The target is a BadM/Rrf2 family transcriptional regulator from Burkholderiaceae.

Target sequence: MKSTKFVTCCYIMSFVAAHAPQQLSTATIAKWVDTHAARARQLVSLLVKAELLKSVRGGAGGVMLNRKPTQITLFDIYVAAGDTDSSFFHIDNPFSAWSDHCSVHDVLVGVRADVAKQARKSLKAVKLSDVFVPWSEMASDR

Starting minibinder sequence: DKLFKEAKKTFWQIKALYARSVRKNKNTPEGRKARKEAYKAMMKLFKVMDNPKASDKEKRKALKEAKKALKELQKVAKENQ

This is the structural model for those sequences.
């Protein structure tokens, strides 16, 4: 079972959000998200660097959300995961700028740009709160 | 090991159906009740399964309660399929 950094980060964010306000260690995250400990540490570090998670001192040294789930989009997570080029396929440019008439290259660049634009739109349209309920609603037990 | 794998599966199933219930059944009394029970069961399951001192009996009990809550969520979700 192999998933992209983006997908694993979505699971990490969803897992952390579901347990708020309880802070979680990266070891617990790795265990429950079914990923290797080293990968969990790497991805959590990226999410902290992106200010989507924050490190919490005074407890077990865990992490928790740094923004409300309604303020986090899947695009924020996508960017944080390091898949920022938004390309879905690599287009090698060995032909250089000398080939103004390479219709294959131009078409592929255009298709990639259109796909990236639609992907960004789709990712921005989905909030973290759409994949789980904010705990403010869950904490109301009376 | 088998117990933990089943607990992870149940946990993620509840989480997914919980979100669907919020989107489609946010304001129904049945939806709110099912989600509240699912949250309680899900958090108890996590707490028990992540506790190295918890007995297998406690873990199985928490898993049983979580599966019950999952069934209640599934009933609510049926009407939207």
């Amino acid at each position: 079972m192999k998933s992209t950094k983006f997908v694993t980060c979505c699971y990490i964010m969803s897992f952390v959000a579901a347990h708020a306000p309880q802070q979680l260690s990266t070891a617990t995250i790795a265990k429950w998200v079914d990923t290797h400990a080293a990968r969990a540490r790497q991805l959590v570090s990226l999410l902290v660097k992106a200010e989507l998670l924050k490190s919490v001192r005074g407890g077990a040294g865990g992490v928790m959300l740094n923004r409300k789930p309604t303020q986090i989009t899947l695009f924020d997570i996508y960017v944080a995961a390091g898949d920022t080029d938004s390309s879905f396929f690599h287009i090698d440019n060995p032909f250089s700028a000398w080939s103004d008439h390479c219709s294959v290259h131009d078409v592929l660049v255009g298709v990639r740009a259109d796909v990236a634009k639609q992907a960004r739109k789709s990712l921005k349209a989905v909030k973290l709160s759409d994949v789980f309920v904010p705990w403010s609603e869950m904490a109301s037990d009376r | 090991d088998k117990l933990f794998k089943e607990a992870k599966k149940t946990f993620w199933q509840i989480k997914a159906l919980y979100a669907r219930s919020v989107r489609k059944n946010k304001n129904t009394p049945e939806g709110r009740k099912a989600r509240k029970e699912a949250y309680k069961a899900m958090m108890k399951l996590f707490k028990v399964m992540d506790n190295p001192k918890a007995s297998d009996k406690e873990k199985r009990k928490a898993l049983k309660e979580a599966k019950k809550a999952l069934k209640e969520l599934q009933k609510v979700a049926k009407e939207n399929q």

All structures and effects on binding described here are computed, not measured.

The first variant, K8->R, ranks better than the starting design. In binder helix 1, K8 rests against target W32 and forms a salt bridge with target D34. Arginine keeps both interactions, packs against D34 as well, and adds a hydrogen bond to the backbone of target K31. Its broad guanidinium group probably helps by reaching a carboxylate and a backbone carbonyl at once. This variant becomes the parent sequence, the best design so far, on which new replacements are made and judged.

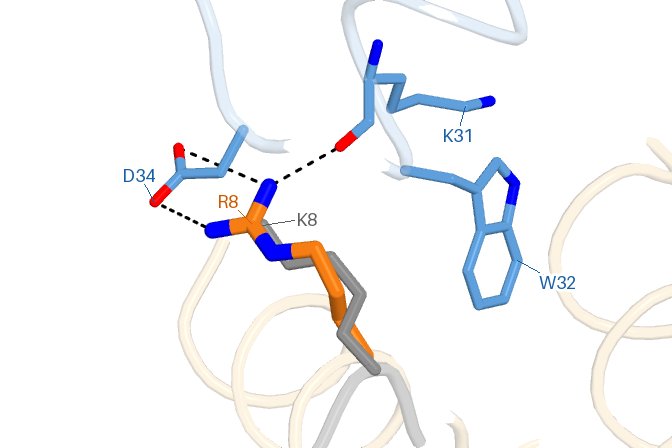
Binder K8->R with target K31, W32 and D34, showing the old side chain in gray, the new one in orange and the target's residues in blue. The close-ups each come from a single predicted structure, whose polar contacts are dashed; the description keeps to bonds found in a majority of the models.

With Y39->Q, in binder helix 2, predicted binding is essentially unchanged. Glutamine lies against target W135 and M138 just as tyrosine does, and binder R23 gains a hydrogen bond to the backbone of target D130. An aromatic ring thus seems dispensable for these contacts in this background, but removing it brings no advantage, and the parent sequence keeps Y39.

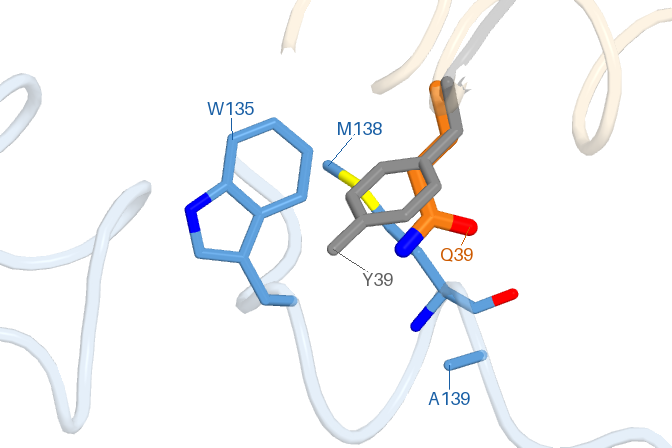
Binder Y39->Q beside target W135, M138 and A139.

The W12->M variant ranks worse. In helix 1 of the parent sequence, W12 meets the rings of target Y11 and F15 and donates a hydrogen bond to the backbone of target W32. Methionine is hydrophobic but has neither the flat ring nor the indole NH, which may account for the loss. The variant cannot be placed reliably on the target, so its contacts are unknown, and W12 stays.

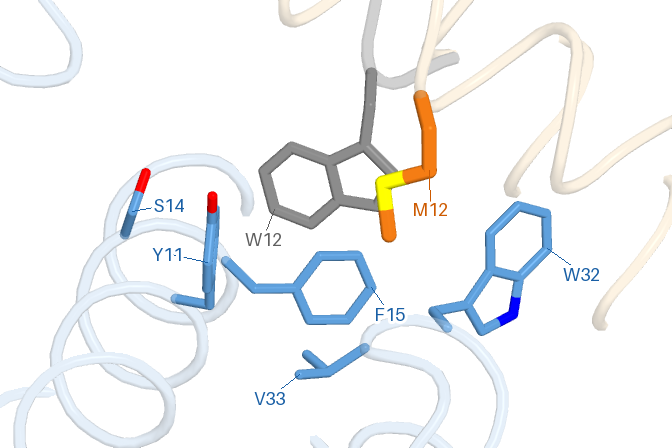
Binder W12->M with target Y11, S14, F15, W32 and V33.

F4->T, near the start of binder helix 1, weakens predicted binding. Phenylalanine lies against target K31 and W32, whereas the threonine variant yields no dependable model of the complex. A short, polar side chain is probably a poor substitute for a ring that can cover both the aliphatic part of a lysine and a neighboring indole. The replacement is not kept.

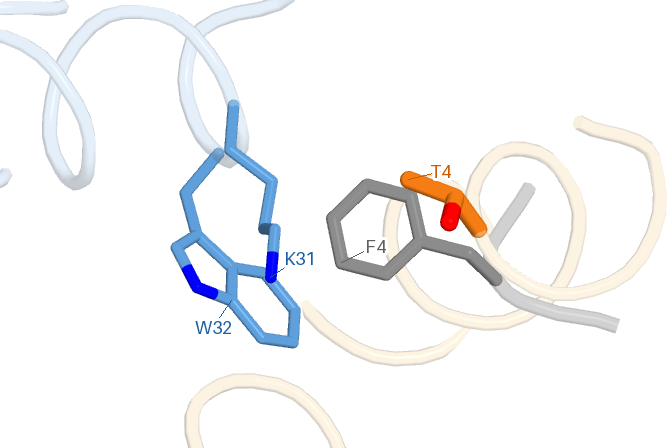
Binder F4->T next to target K31 and W32.

For D50->W, predicted binding is much weaker. Binder D50, in helix 2, only grazes target T28, K31 and W32, yet with tryptophan there the binder's placement becomes uncertain. These light contacts do not explain so large an effect, although the indole may be too bulky or the negative charge may matter near K31. D50 is retained.

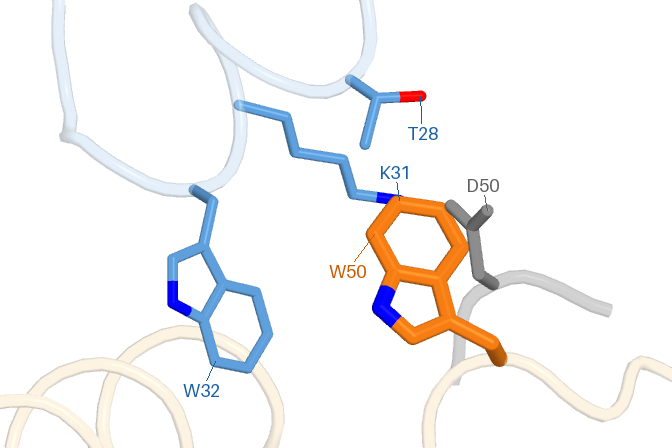
Binder D50->W with target T28, K31 and W32.

V22->Y ranks better than the parent sequence. Valine, toward the far end of binder helix 1, touches target V133, while the longer tyrosine reaches target P134 and E137. One helical turn away, binder Y18 gains contact with P134 and a hydrogen bond to E137. Aromatic rings often sit well against proline, and the benefit plausibly comes from the two tyrosines covering this stretch together. Y22 joins R8 in the parent sequence.

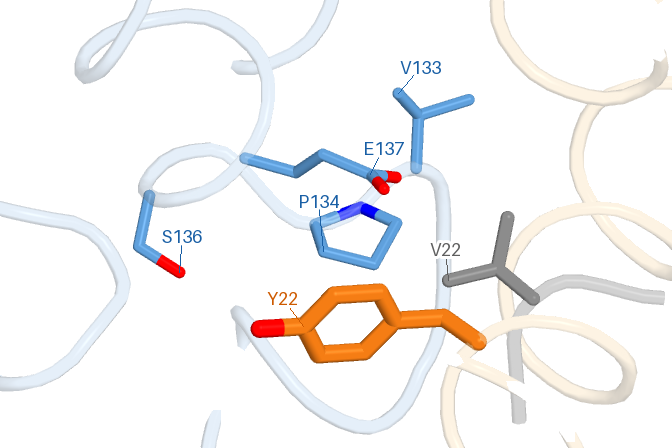
Binder V22->Y alongside target V133, P134, S136 and E137.

Predicted binding is weaker with Y39->L. In the current parent sequence, binder Y39 contacts target M138 and donates a hydrogen bond to the backbone of target A18. Leucine touches target W135 and M138 but cannot form that bond. Since glutamine is tolerated in the earlier background, this position may prefer a long side chain with a polar tip to a purely hydrophobic one. Tyrosine remains.

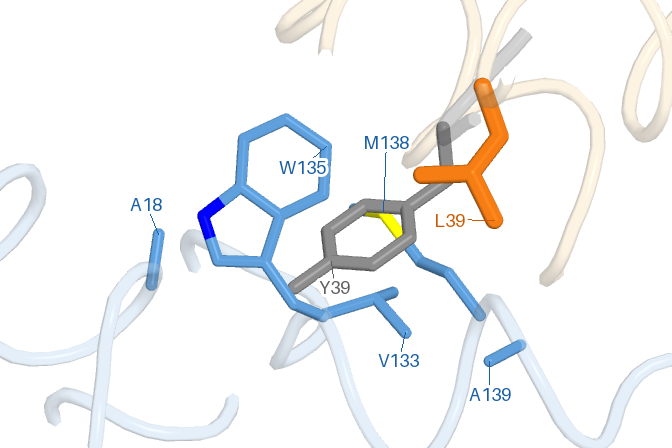
Binder Y39->L among target A18, V133, W135, M138 and A139.

The D50->N variant ranks worse and is set aside. Where aspartate only brushes the target, asparagine settles against target W32 and hydrogen bonds to it, and binder Y39 gains contact with target W135. Across the interface, however, binder Y18 loses its contact with target P134 and its hydrogen bond to target E137, and binder Y22 also parts from E137. The local gain may come with a shift of the binder that costs more elsewhere.

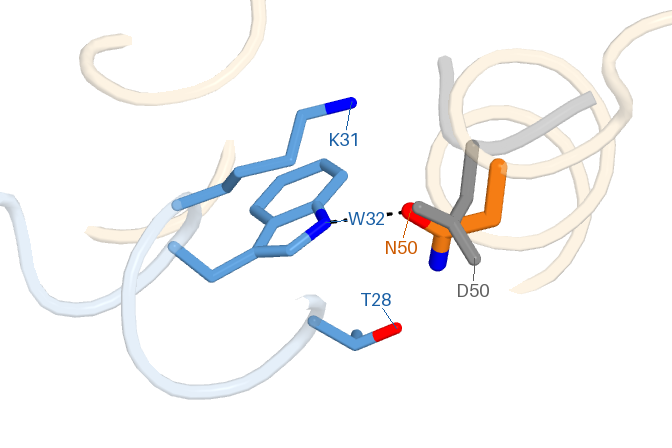
Binder D50->N near target T28, K31 and W32.

F4->Y makes predicted binding much weaker. The replacement adds only a hydroxyl to the ring that lies against target K31 and W32, but no trustworthy arrangement of the complex emerges. A polar group may be unwelcome at this contact, though the size of the drop is not evident from the contacts of phenylalanine alone. The parent sequence keeps F4.

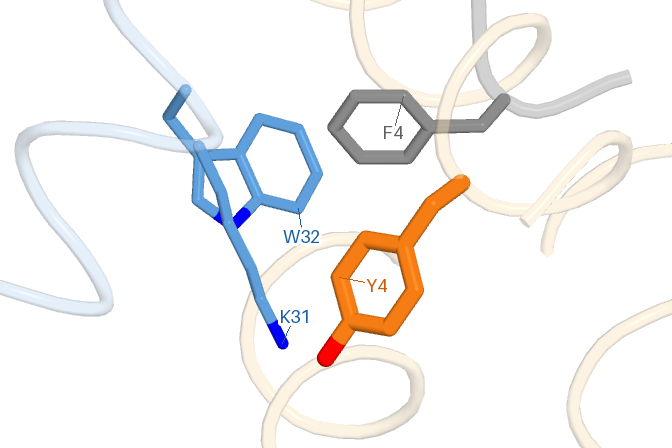
Binder F4->Y with target K31 and W32.

W12->M, now made in the parent sequence that carries Y22, ranks far worse. Binder W12 still contacts target Y11 and F15 and bonds to the backbone of target W32, and the methionine variant again lacks a well-defined position on the target. The added contacts around binder Y22 apparently cannot make up for the missing indole, and tryptophan is retained.

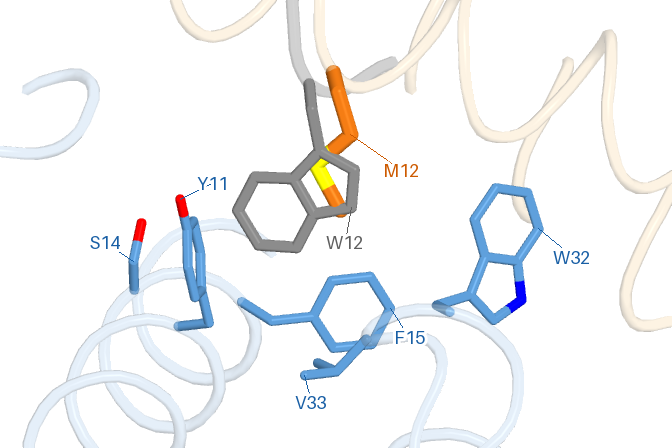
Binder W12->M shown with target Y11, S14, F15, W32 and V33.

With M43->Y, in binder helix 2, predicted binding is weaker. Methionine rests on target H19, whereas tyrosine meets target W135 instead. Binder R32 gains contact with target R142, binder R35 a salt bridge with target D141, and binder Y39 contact with W135. Meanwhile binder F11, K15 and Y18 lose their packing against target H19, S14 and P134, respectively. The rigid ring seems to favor helix 2 contacts at the expense of helix 1, and M43 stays.

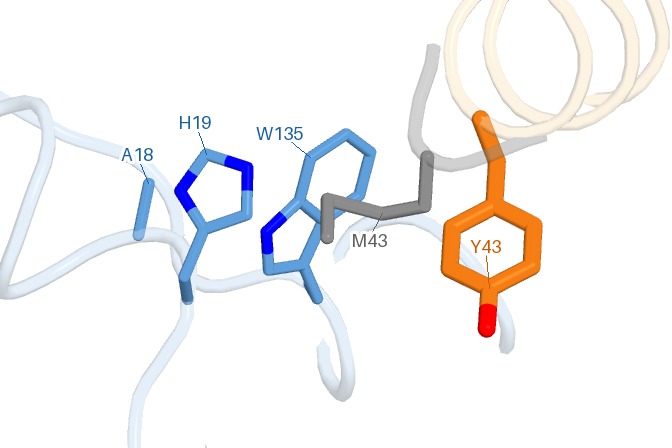
Binder M43->Y with target A18, H19 and W135.

A7->K ranks far worse than the parent sequence. This helix 1 alanine makes only marginal contact with target W32, and the lysine variant gives no reliable complex. Position 7 lies between binder F4 and F11 on the face that meets W32, so a long, charged side chain might disturb their packing, but no modelled contact confirms this. Alanine is kept.

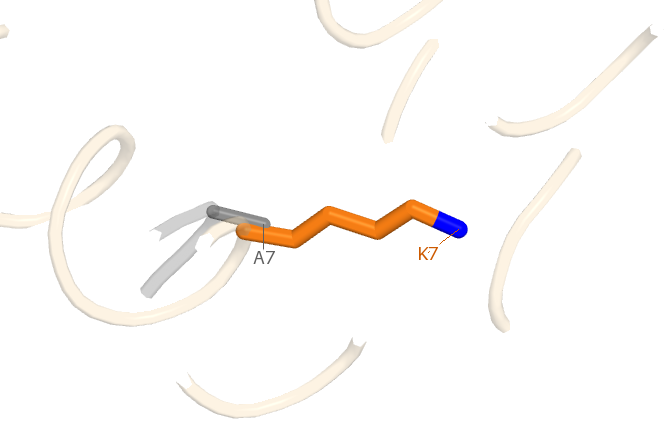
Binder A7->K, with no target residue near enough to be drawn.

Predicted binding is much weaker for R8->Y, which is discarded. Binder R8 supplies a salt bridge to target D34, a hydrogen bond to the backbone of target K31, and packing against target W32 and D34. How the tyrosine variant would sit is unresolved. Its ring could in principle lie against W32, but it has no positive charge to pair with D34, a likely reason for the loss.

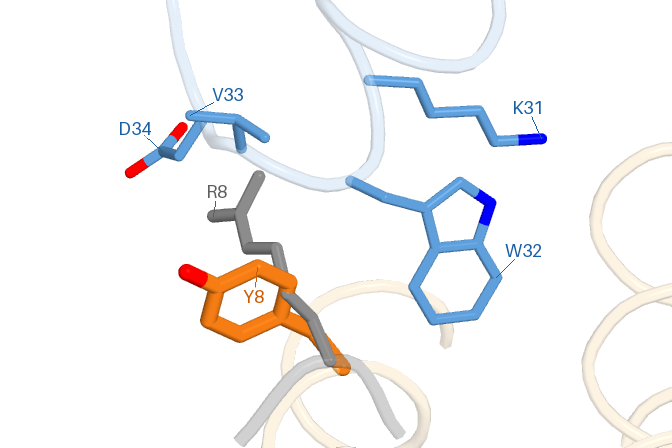
Binder R8->Y beside target K31, W32, V33 and D34.

The R8->S variant also ranks far worse, and its binding mode cannot be assigned with confidence. Serine can form hydrogen bonds, but it is neutral and too short to span target K31, W32 and D34 as arginine does. That large and small neutral residues both fare badly, while lysine supports a modelled complex, suggests a need for positive charge on a long side chain. R8 remains.

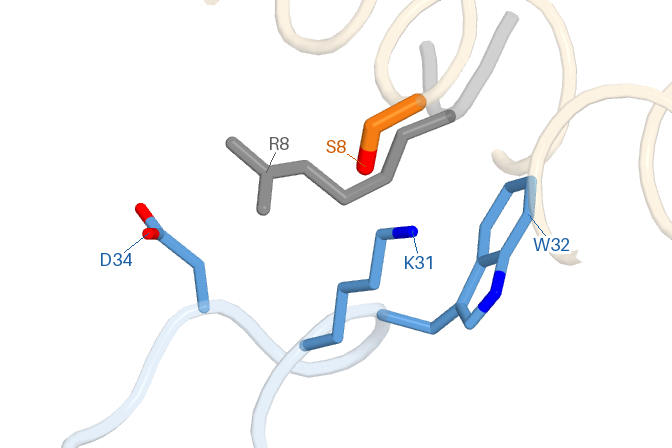
Binder R8->S beside target K31, W32 and D34.

F4->D greatly weakens predicted binding and is not carried forward. The phenyl ring that covers target K31 and W32 is gone, and the binder no longer has a dependable placement. Although aspartate might be expected to pair with K31, this result, together with those for threonine and tyrosine, suggests that the site rewards nonpolar contact instead.

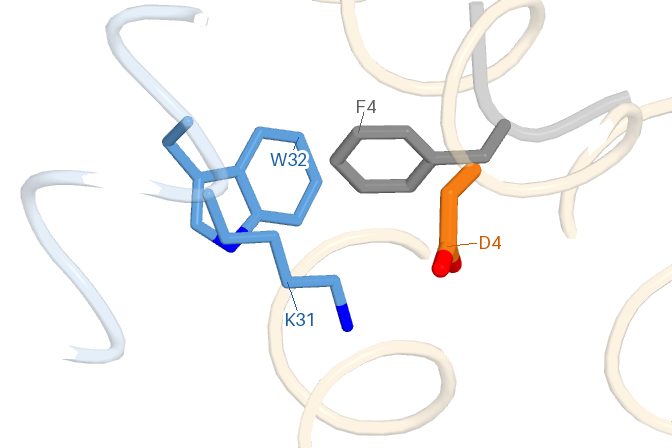
Binder F4->D next to target K31 and W32.

With K15->L, in the middle of binder helix 1, predicted binding is much stronger. Lysine hydrogen bonds to target S14 and lies against target S14, A18 and F132. Leucine gives up the hydrogen bond and nestles against target F132 and P134. Binder A19 also gains contact with target V133, while binder F11 loses contact with target H19. The surroundings are largely nonpolar, so leucine probably fits them without the cost of partly burying a charge. L15 enters the parent sequence alongside R8 and Y22.

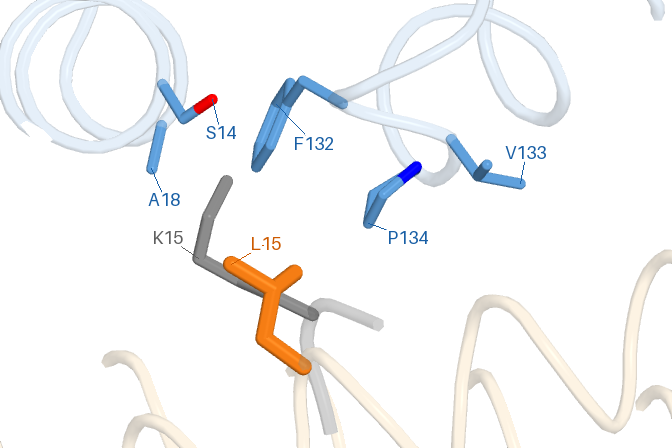
Binder K15->L among target S14, A18, F132, V133 and P134.

F4->Y, repeated in the parent sequence that carries L15, ranks worse. This time the complex is well enough defined to examine: tyrosine keeps the contacts with target K31 and W32 and adds a hydrogen bond to W32, but binder D50 loses the salt bridge it makes with target K31 in this parent. The new bond may not repay that loss and the cost of taking a hydroxyl out of water. F4 is retained.

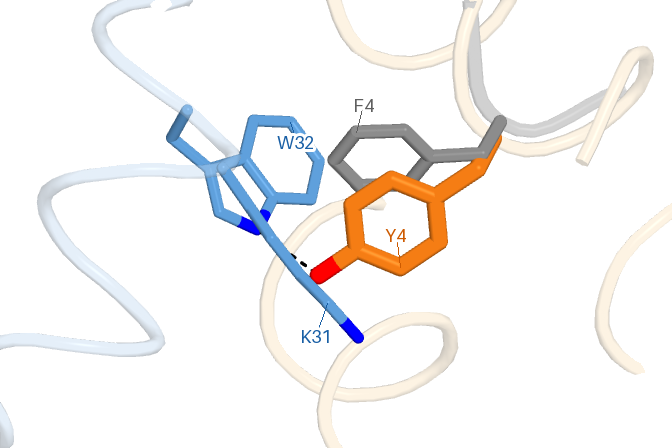
Binder F4->Y shown with target K31 and W32.

The best design overall is K8->R + K15->L + V22->Y, which ranks far better than the starting design and has a confidently predicted interface.

Final minibinder sequence: DKLFKEARKTFWQILALYARSYRKNKNTPEGRKARKEAYKAMMKLFKVMDNPKASDKEKRKALKEAKKALKELQKVAKENQ

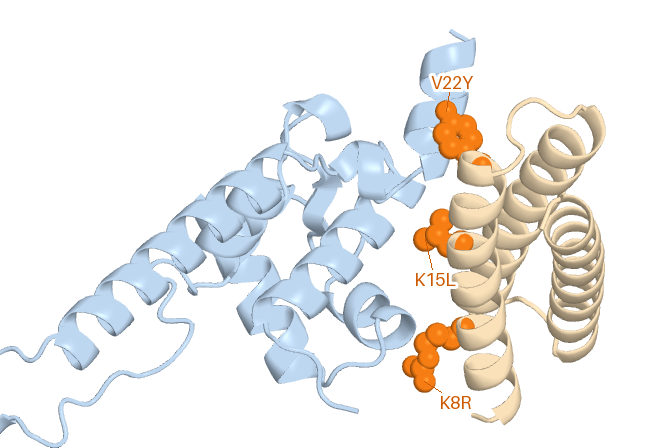
The whole final complex, with the target in pale blue, the binder in pale orange and the side chains that differ from the start as orange spheres.

The predictions favor a binder whose first helix spans two regions of this target. The first comprises target Y11, F15 and W32, bordered by K31 and D34. Here the preferred binder residues are a nonpolar aromatic ring at position 4, a long cation at position 8 (arginine over lysine), and tryptophan at position 12, which combines ring packing with a hydrogen bond to the target backbone. Binder F11, F46 and M49 also surround target W32 in the final model, although no variant tests them.

The second region runs from target F132 to M138. It favors leucine over lysine at binder position 15, the largest single predicted gain, and tyrosine over valine at position 22, next to the hydrogen bond from binder Y18 to target E137. From binder helix 2, the predictions favor tyrosine or possibly glutamine at position 39, methionine over tyrosine at 43 against target H19, and aspartate at 50 near target K31. Binder R32, R35 and K36 add modelled salt bridges to target E137 or D141, whose individual value is untested.

The replacements to avoid, by these predictions, are polar or charged residues at binder position 4, lysine at 7, neutral residues at 8, methionine at 12, leucine at 39, tyrosine at 43 and loss of the acid at 50. Light contact, as at positions 7 and 50, does not imply room for a larger side chain, and a new hydrogen bond needs to be weighed against the contacts lost elsewhere in the interface.